# Notes on a Nanobody Covering the Tyrosine Strand of ThsB

## The surface and the loop that covers it

The target was ThsB, a bacterial TIR-like domain protein of the Thoeris system, which defends bacteria against phages. The binder, a nanobody, covered a surface built around an exposed strand rich in tyrosine. Helices beside the strand supplied nonpolar and aromatic side chains, several lysines gave the area positive charge, and a separate loop lay under the nanobody framework.

Target sequence: MAYKNKVYVSMDADNDLRYYYLMKAWKQSDYTSFNFYDAHDINNIYDKSEASIKAGLQERFRKTKVFVLLVGEHTKYMYKYVRWEIEQAIKRKIPCIVVNLNGKRSEDQNRCPALMRDNLAVHISFNAKILQYALENWPEFDEKCRKEGKTGAYYYKENVYEKLGMY

Starting nanobody sequence: EVQLVESGGGLVQAGGSLRLSCAASGFTIRGLSSTWYRQAPGKEREWVAAIYPDGSLEYADSVKGRFTISRDNSKNTVYLQMNSLKPEDTAVYYCNVQEEDSDLIFRTYWGQGTQVTVSS

In silico complex, binder last:
Amino acid sequence: MAYKNKVYVSMDADNDLRYYYLMKAWKQSDYTSFNFYDAHDINNIYDKSEASIKAGLQERFRKTKVFVLLVGEHTKYMYKYVRWEIEQAIKRKIPCIVVNLNGKRSEDQNRCPALMRDNLAVHISFNAKILQYALENWPEFDEKCRKEGKTGAYYYKENVYEKLGMY
Amino acid sequence: EVQLVESGGGLVQAGGSLRLSCAASGFTIRGLSSTWYRQAPGKEREWVAAIYPDGSLEYADSVKGRFTISRDNSKNTVYLQMNSLKPEDTAVYYCNVQEEDSDLIFRTYWGQGTQVTVSS
């Protein structure tokens, strides 16, 4: 089933942009059967003030139903926009999915930004099958967690990955 | 409220010993995986020792034979006994506990950390 809600993707655009383009290509292929909207405008950063860029990004967050953070080697050092984007997702209580670009299926204590490490989020590997699964299943679980006062990092167990054909 | 609180850190001379505690509140550590990590200034967080649900233990090569992880379910606390301390053991030590929510998904808890400083 295609995922129809708007998804905001945050990343270290200097180093990890290729993974973002790969994610967009999954939307254009039949094998994922999910659809998300790119809420990140990387190509216009140099032409606008920080305040103007953030104002535009706030409008995107108003319409966002899921926040995805791509975690690479340098993501935690991106204070100007990535950290601010994480703060927006947390403030708005948007369900958060953390995608480890190094393939870890659990929280990466070394690479994950501190604000996201402390936040209610599911941490997954970079793969179309588990991302589609998380987009379809995490928002409902996140809502349940918030009602029960639960927070912190969540991980899918190995049997979920195995059922998706990931070993 | 759910919390992990580490304690027992401090300054110690090389060759000395320290015992770290990780006290859990708001949930029960019995049958959960518990892990100690450490992070020296300017370095990556490093896995140190684990105690698994079945009681089995695992240690990083750098601490094997010197450190002992244990669990006291009656006190809801995980311990790390650190003997024969070296200056290289200087770091902030963090406790991590994993709790299963179902057969599909689980979560973890982190403490705030406790400083261990080993002087020569």

Nanobody residues are numbered sequentially along the chain. Structures and outcomes alike were computed, not measured: the effect of each sequence change was read from how a structure prediction model judged the interface.

In the starting model, the nanobody's long CDR3 loop did most of the work. The backbones of L104, F106 and T108 hydrogen-bonded to the backbones of the target's K157, Y155 and A153, so the loop ran alongside the strand. The binder's I105 sat among the target's W138, F141, Y154 and Y156. On the framework, E44, R45 and W110 met the target loop containing E107, Q109 and N110.

## Along the strand: F106 and T108

The first candidate combined F106Y and T108A. In the parent sequence, F106 lay against the target's Y155 and K157, while T108 touched Y155 and hydrogen-bonded to it. Both binder residues also made backbone hydrogen bonds to the strand.

For binding to the target, the pair of mutations was predicted to be neutral, and the parent sequence was kept. Y106 preserved every modelled contact of F106. A108 gave up the contacts with Y155 but kept its backbone bond and rested on A153. The likely reason for the small effect is that tyrosine retained the aromatic ring and the backbone pairing survived.

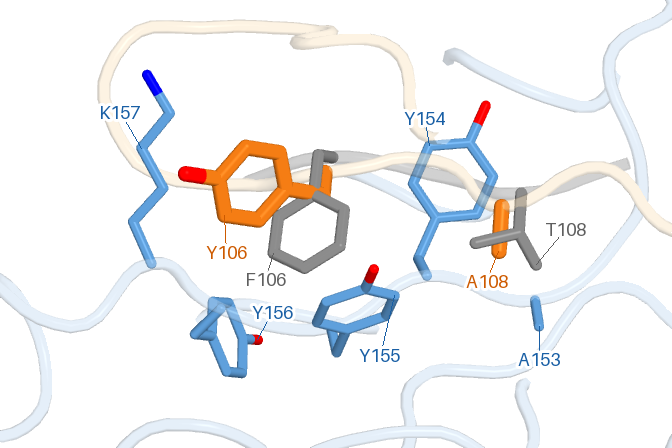
Close-up of F106Y and T108A, with the old side chains gray, the new ones orange and the target's residues, including A153, Y155 and K157, blue. Throughout, dashed lines are the polar contacts of just the one model drawn; the text goes by what most predictions agree on, which may be fewer bonds.

## The acidic stretch and the nonpolar pocket: E100 to I105

The next candidate carried E100V and D103Y. E100 formed a salt bridge with the target's K157, and the backbone of D103 hydrogen-bonded to N159.

Predicted binding after these mutations was weaker, so the parent sequence stayed in place. The model could no longer position either new residue with confidence. Valine cannot pair with a lysine's charge, which may account for part of the loss, but the two changes could not be separated here.

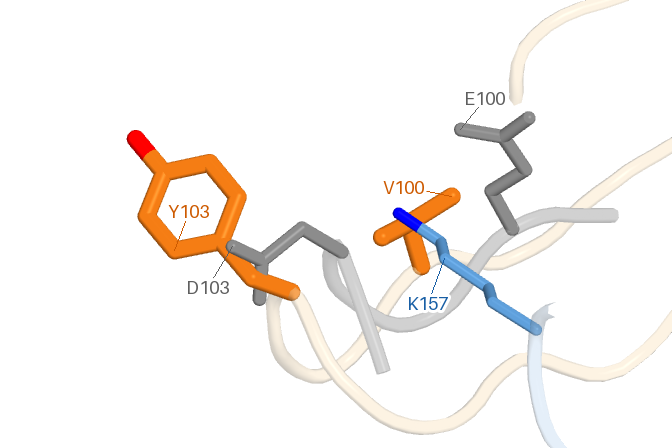
Close-up of E100V and D103Y beside the target's K157.

The following candidate paired D101Y with I105H. D101 touched the target's F141 and Y154 and formed a salt bridge with K150. I105 filled the nonpolar, aromatic pocket described above.

The D101Y/I105H variant probably bound less strongly, by the model's estimate, and was set aside. Neither new side chain had a dependable modelled position. Histidine is more polar than isoleucine and so presumably suited the pocket less well, although D101Y may have contributed.

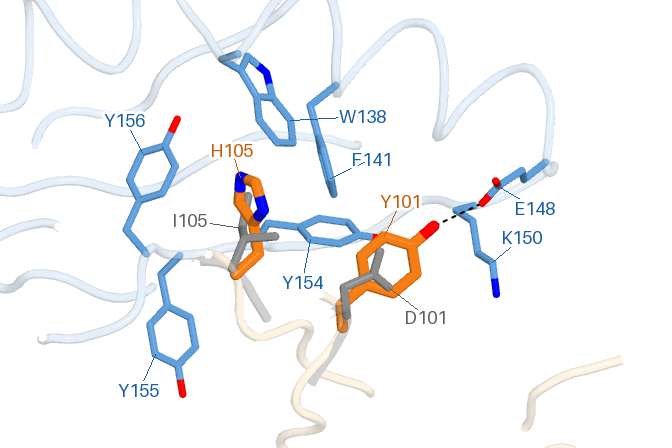
Close-up of D101Y and I105H near the target's W138, F141, K150, Y154 and Y156.

D101 was then changed differently, in a candidate with D101S and L104R. L104 made its backbone bond to K157 and lay against the target's V160; the contacts of D101 were as before.

As a variant of the parent sequence, this was predicted to be an equally effective binder of the target, and the parent was not replaced. S101 only grazed F141 and Y154, and its salt bridge was gone. R104 kept both the backbone bond and the contact with V160, despite sitting near the likewise positive K163. Those retained contacts may have offset the losses, but a pair cannot show whether each mutation was neutral by itself.

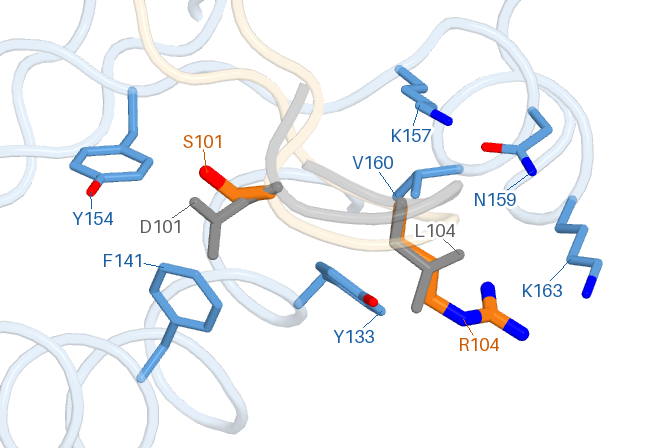
Close-up of D101S and L104R, with the target's F141, Y154, K157, V160 and K163.

A single mutation, D103F, came next. It replaced a small acidic residue whose backbone held N159 of the target.

With D103F on the binder, predicted affinity decreased relative to the parent sequence, which was retained. The model gave no reliable placement for F103, so the bond to N159 could not be counted on. A large nonpolar ring was probably a poor substitute for a small charged side chain here.

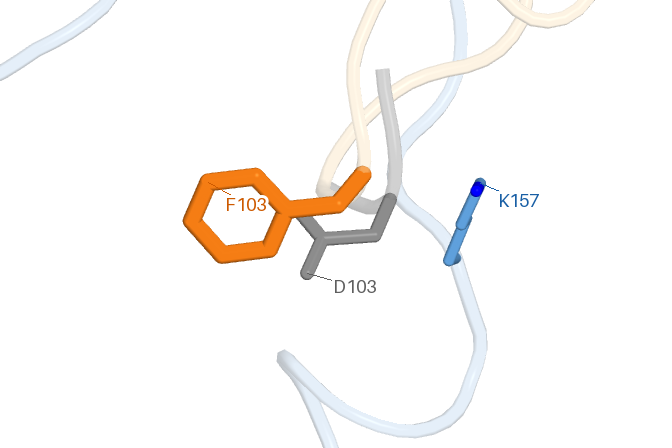
Close-up of D103F near the target's K157.

E100V was then tried alone, again removing the acid that paired with the target's K157.

The effect of E100V was predicted to be unfavorable for binding, and the parent sequence remained unchanged. V100 had no trustworthy modelled position. This isolated the mutation: losing E100 was enough to weaken the prediction, plausibly because the negative charge facing K157 disappeared.

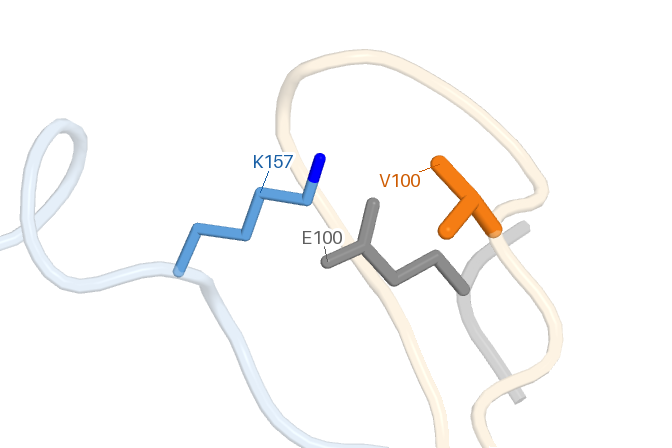
Close-up of E100V near the target's K157.

## The strand again: F106 and T108

The next candidate was F106T alone. It exchanged the aromatic ring lying against the target's Y155 and K157 for a small polar side chain.

For binding to the target, F106T was predicted to be neutral, and the parent sequence carried on. T106 kept the backbone bond and its contact with Y155 but lost the one with K157, while the unchanged T108 gained contact with A153. Together with F106Y, this suggests that the ring mattered less than the backbone pairing.

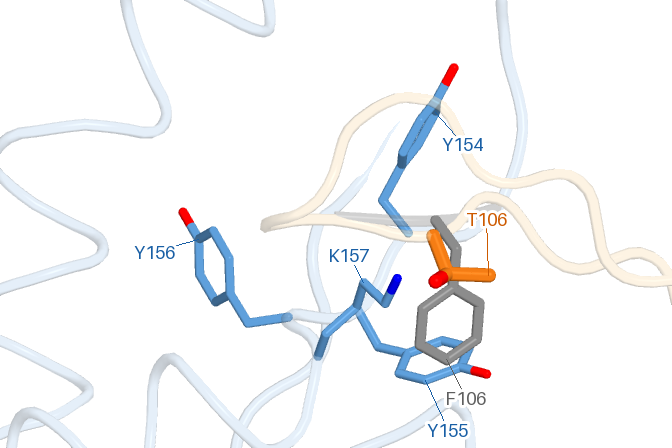
Close-up of F106T beside the target's Y154, Y155, Y156 and K157.

Next came F106R with T108S. The first mutation put a long positive side chain where F106 had been; the second trimmed T108, which hydrogen-bonded to Y155 as well as pairing with A153 through its backbone.

Predicted binding after the two mutations was stronger, and R106 and S108 entered the new parent sequence. R106 kept the contacts of F106 and added a salt bridge with the target's E158, though it also sat near the positive K157. S108 kept only its backbone bond to A153. The new salt bridge may have helped, but the gain belonged to the pair.

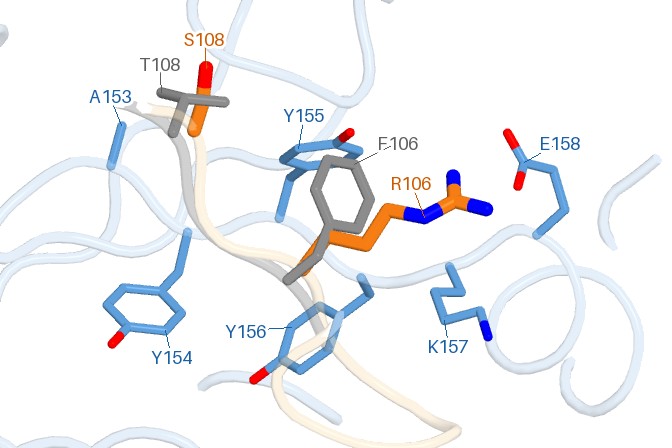
Close-up of F106R and T108S, with the target's A153, Y155, K157 and E158.

## The flanks of the loop: S33, Q98 and D101

The next candidate joined S33K, in CDR1, with Q98N, near the start of CDR3. S33 had no steady contact with the target, while Q98 hydrogen-bonded to Y155.

The S33K/Q98N variant probably bound more strongly, according to the model, and both mutations were carried forward. K33 still touched nothing steadily. N98 kept the hydrogen bond and also lay against Y155, while D101 lost its contact with F141. The closer fit of N98 is a possible reason, but the contacts do not settle how the gain was shared.

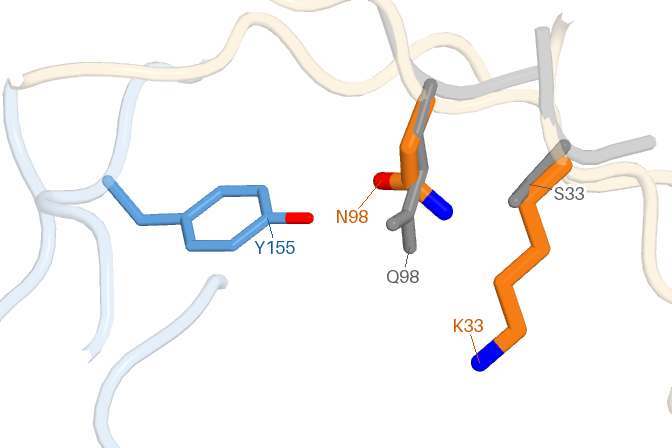
Close-up of S33K and Q98N, with the target's Y155.

D101V was tested alone on this new parent. D101 still held its salt bridge with the target's K150 and touched Y154.

As a variant of the parent sequence, D101V was predicted to be a stronger binder of the target, and V101 was adopted. It gave up the salt bridge but stayed against Y154. A nonpolar side chain probably suited this aromatic neighbor well enough to outweigh the lost charge pair.

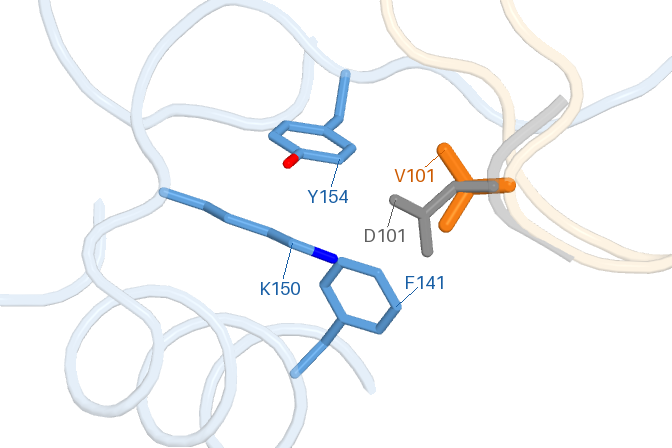
Close-up of D101V near the target's F141, K150 and Y154.

## From the K157 contact to the strand: E100, R106, R107 and S108

The next candidate combined E100Y and S108M. E100 touched the target's K157 and formed a salt bridge with it; S108 lay against Y155 and made its backbone bond to A153.

With both mutations on the binder, predicted affinity decreased greatly relative to the parent sequence, which was kept. Y100 found no steady contact. M108 kept the backbone bond and touched the target's S106 and Y155, but the framework lost E44's contact with N110 and R45's hydrogen bonds to Q109 and N110. The missing charge pair at K157 probably contributed, though the larger side chain at 108 could not be excluded.

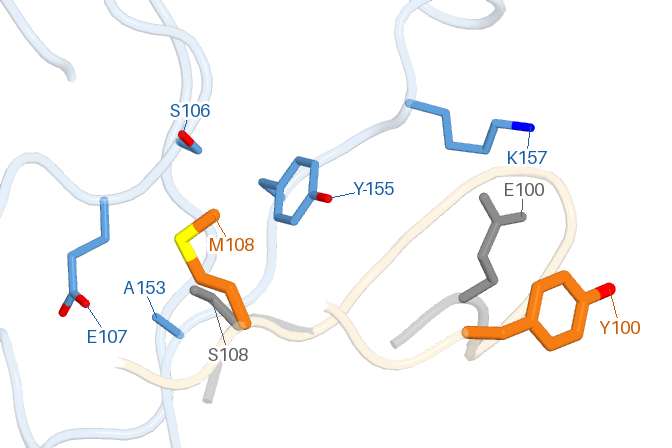
Close-up of E100Y and S108M, with the target's S106, A153, Y155 and K157.

Attention then moved to the neighboring arginines, with R106G and R107I. R106 had its salt bridge with E158 and its contacts with Y155 and K157. The side chain of R107 hydrogen-bonded to the target's backbone at T151 and lay against Y154.

The combined effect was predicted to be favorable for binding, and G106 and I107 joined the parent sequence. G106 kept only the backbone bond to Y155, while I107 rested against G152 and Y154. The backbone of S102 gained a hydrogen bond to K157, but N98 lost its bond to Y155 and S108 its contact there. Removing a positive charge from beside K157 and placing a nonpolar side chain on Y154 may both have helped; the pair does not divide the credit.

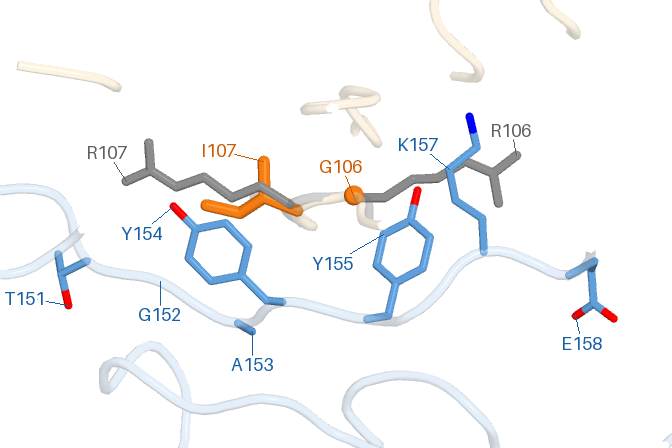
Close-up of R106G and R107I, with the target's T151, G152, Y154, Y155, K157 and E158.

## The middle of the loop: E100 to L104

The next candidate enlarged two nonpolar residues, with V101I and L104F. V101 now made only light contact with the target's F141 and Y154, while L104 held K157 through its backbone and lay against V160.

For binding to the target, the pair was predicted to be strongly detrimental, and the parent sequence stood. Neither new residue was placed dependably. Added bulk is a plausible cause, but nothing here shows which position was less tolerant.

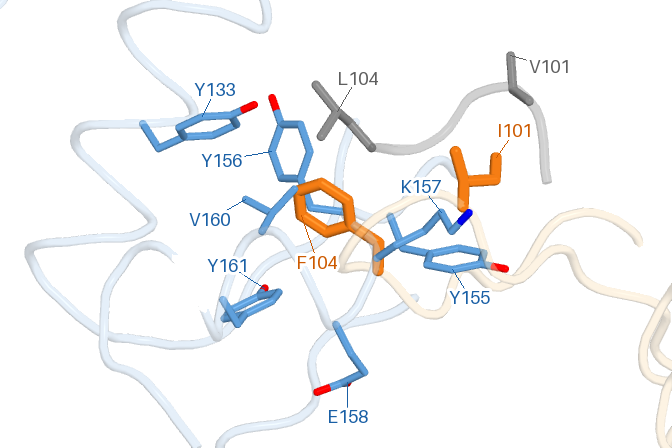
Close-up of V101I and L104F laid onto the earlier design's pose, near the target's Y155, K157 and V160.

Another candidate joined E100T and S102N. E100 still paired with the target's K157, and the backbone of S102 hydrogen-bonded to the same lysine.

Predicted binding after these mutations was far weaker, and the parent sequence was unchanged. The model was unsure where both new residues belonged. Threonine carries no charge to pair with K157, a likely contributor, but the share due to S102N remained open.

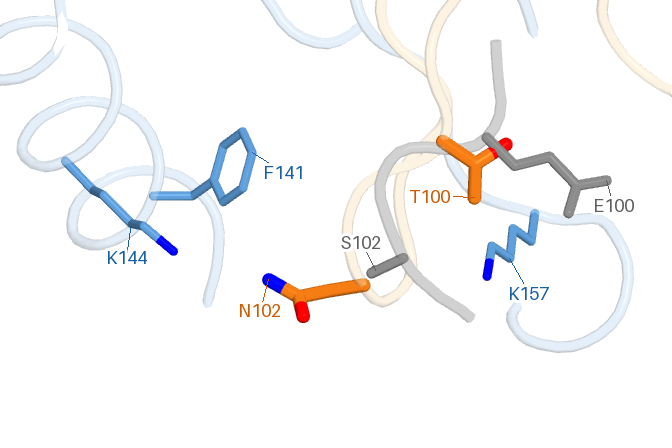
Close-up of E100T and S102N, with the target's F141, K144 and K157.

S102N was then made alone, with E100 left intact.

The S102N variant probably bound far less strongly, by the model's estimate, so S102 was retained. N102 nevertheless kept the backbone bond to K157, and the listed contacts do not explain the large drop. The result does show that S102N alone was enough for a severe predicted loss.

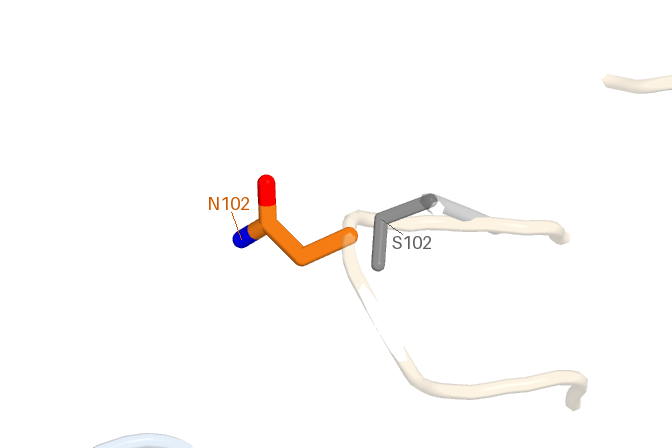
Close-up of S102N, with no target residue close enough to be drawn.

## Facing Y154 and Y155: G106 and I107

This candidate carried G106Y and I107R. G106 touched the strand only through its backbone bond to Y155, and I107 lay against the target's G152 and Y154.

As a variant of the parent sequence, it was predicted to be a weaker binder of the target, and G106 and I107 were kept. Y106 added contacts with Y155 and K157, and the side chain of R107 hydrogen-bonded to the backbone of T151. N98 and S108 also regained their contacts with Y155, but S102 lost its backbone bond to K157. Replacing nonpolar I107 with a charged residue may have been unfavorable beside Y154, though G106Y changed too.

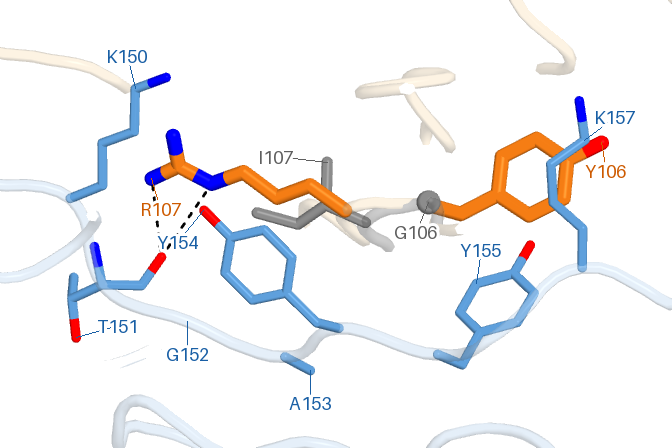
Close-up of G106Y and I107R, with the target's T151, G152, Y154, Y155 and K157.

## The complete interface

The best design overall was therefore the parent sequence that carried S33K, Q98N, D101V, F106G, R107I and T108S relative to the start. It was predicted to bind far more strongly than the starting nanobody, with moderate confidence in the modelled interface.

Final nanobody sequence: EVQLVESGGGLVQAGGSLRLSCAASGFTIRGLKSTWYRQAPGKEREWVAAIYPDGSLEYADSVKGRFTISRDNSKNTVYLQMNSLKPEDTAVYYCNVNEEVSDLIGISYWGQGTQVTVSS

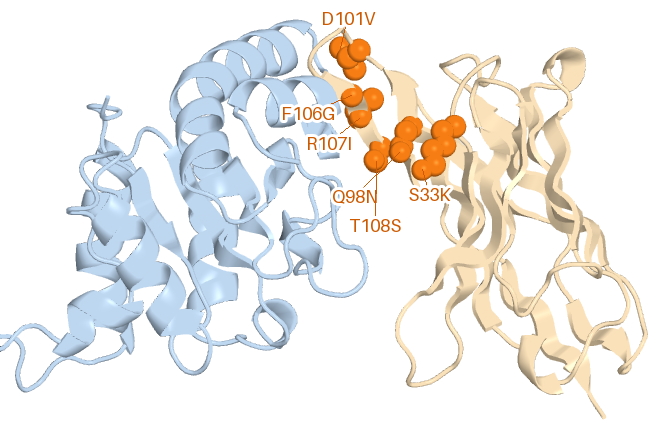
The whole final complex, with the target pale blue, the binder pale orange and the side chains that differ from the start shown as orange spheres.

## What this target wants from a binder

The predictions favored a CDR3 that paired its backbone with the target strand from A153 to K157, through binder positions 104, 106 and 108. At 106 the side chain was flexible: tyrosine and threonine were no worse than phenylalanine, and glycine did well alongside I107. At 108, small serine was the safe choice, since methionine appeared only in a much weaker pair.

Position 100 called for an acid facing K157. Valine alone weakened the prediction, and tyrosine and threonine each appeared in far weaker pairs. S102 was best left alone, even though its contacts do not say why. Aspartate was favored at 103, where phenylalanine alone was worse and tyrosine was part of a weaker pair.

Nonpolar side chains suited the aromatic surface. Valine at 101 helped by itself, and isoleucine at 107 belonged to a favorable pair whose reversal was unfavorable. I105 filled the pocket around W138 and F141, and its one replacement, histidine, came in a weaker pair. L104 was less strict: arginine was tolerated alongside D101S, whereas phenylalanine came in a far weaker pair with V101I. N98 was worth keeping, although its benefit was never separated from that of K33.

E44, R45 and W110 held the loop around Q109 and N110 in the final model, but none was mutated, so their importance is only suggested. The predictions advised against removing the acid at 100, changing S102 to asparagine or putting a large aromatic at 103, and they urged caution about adding bulk in the middle of the loop.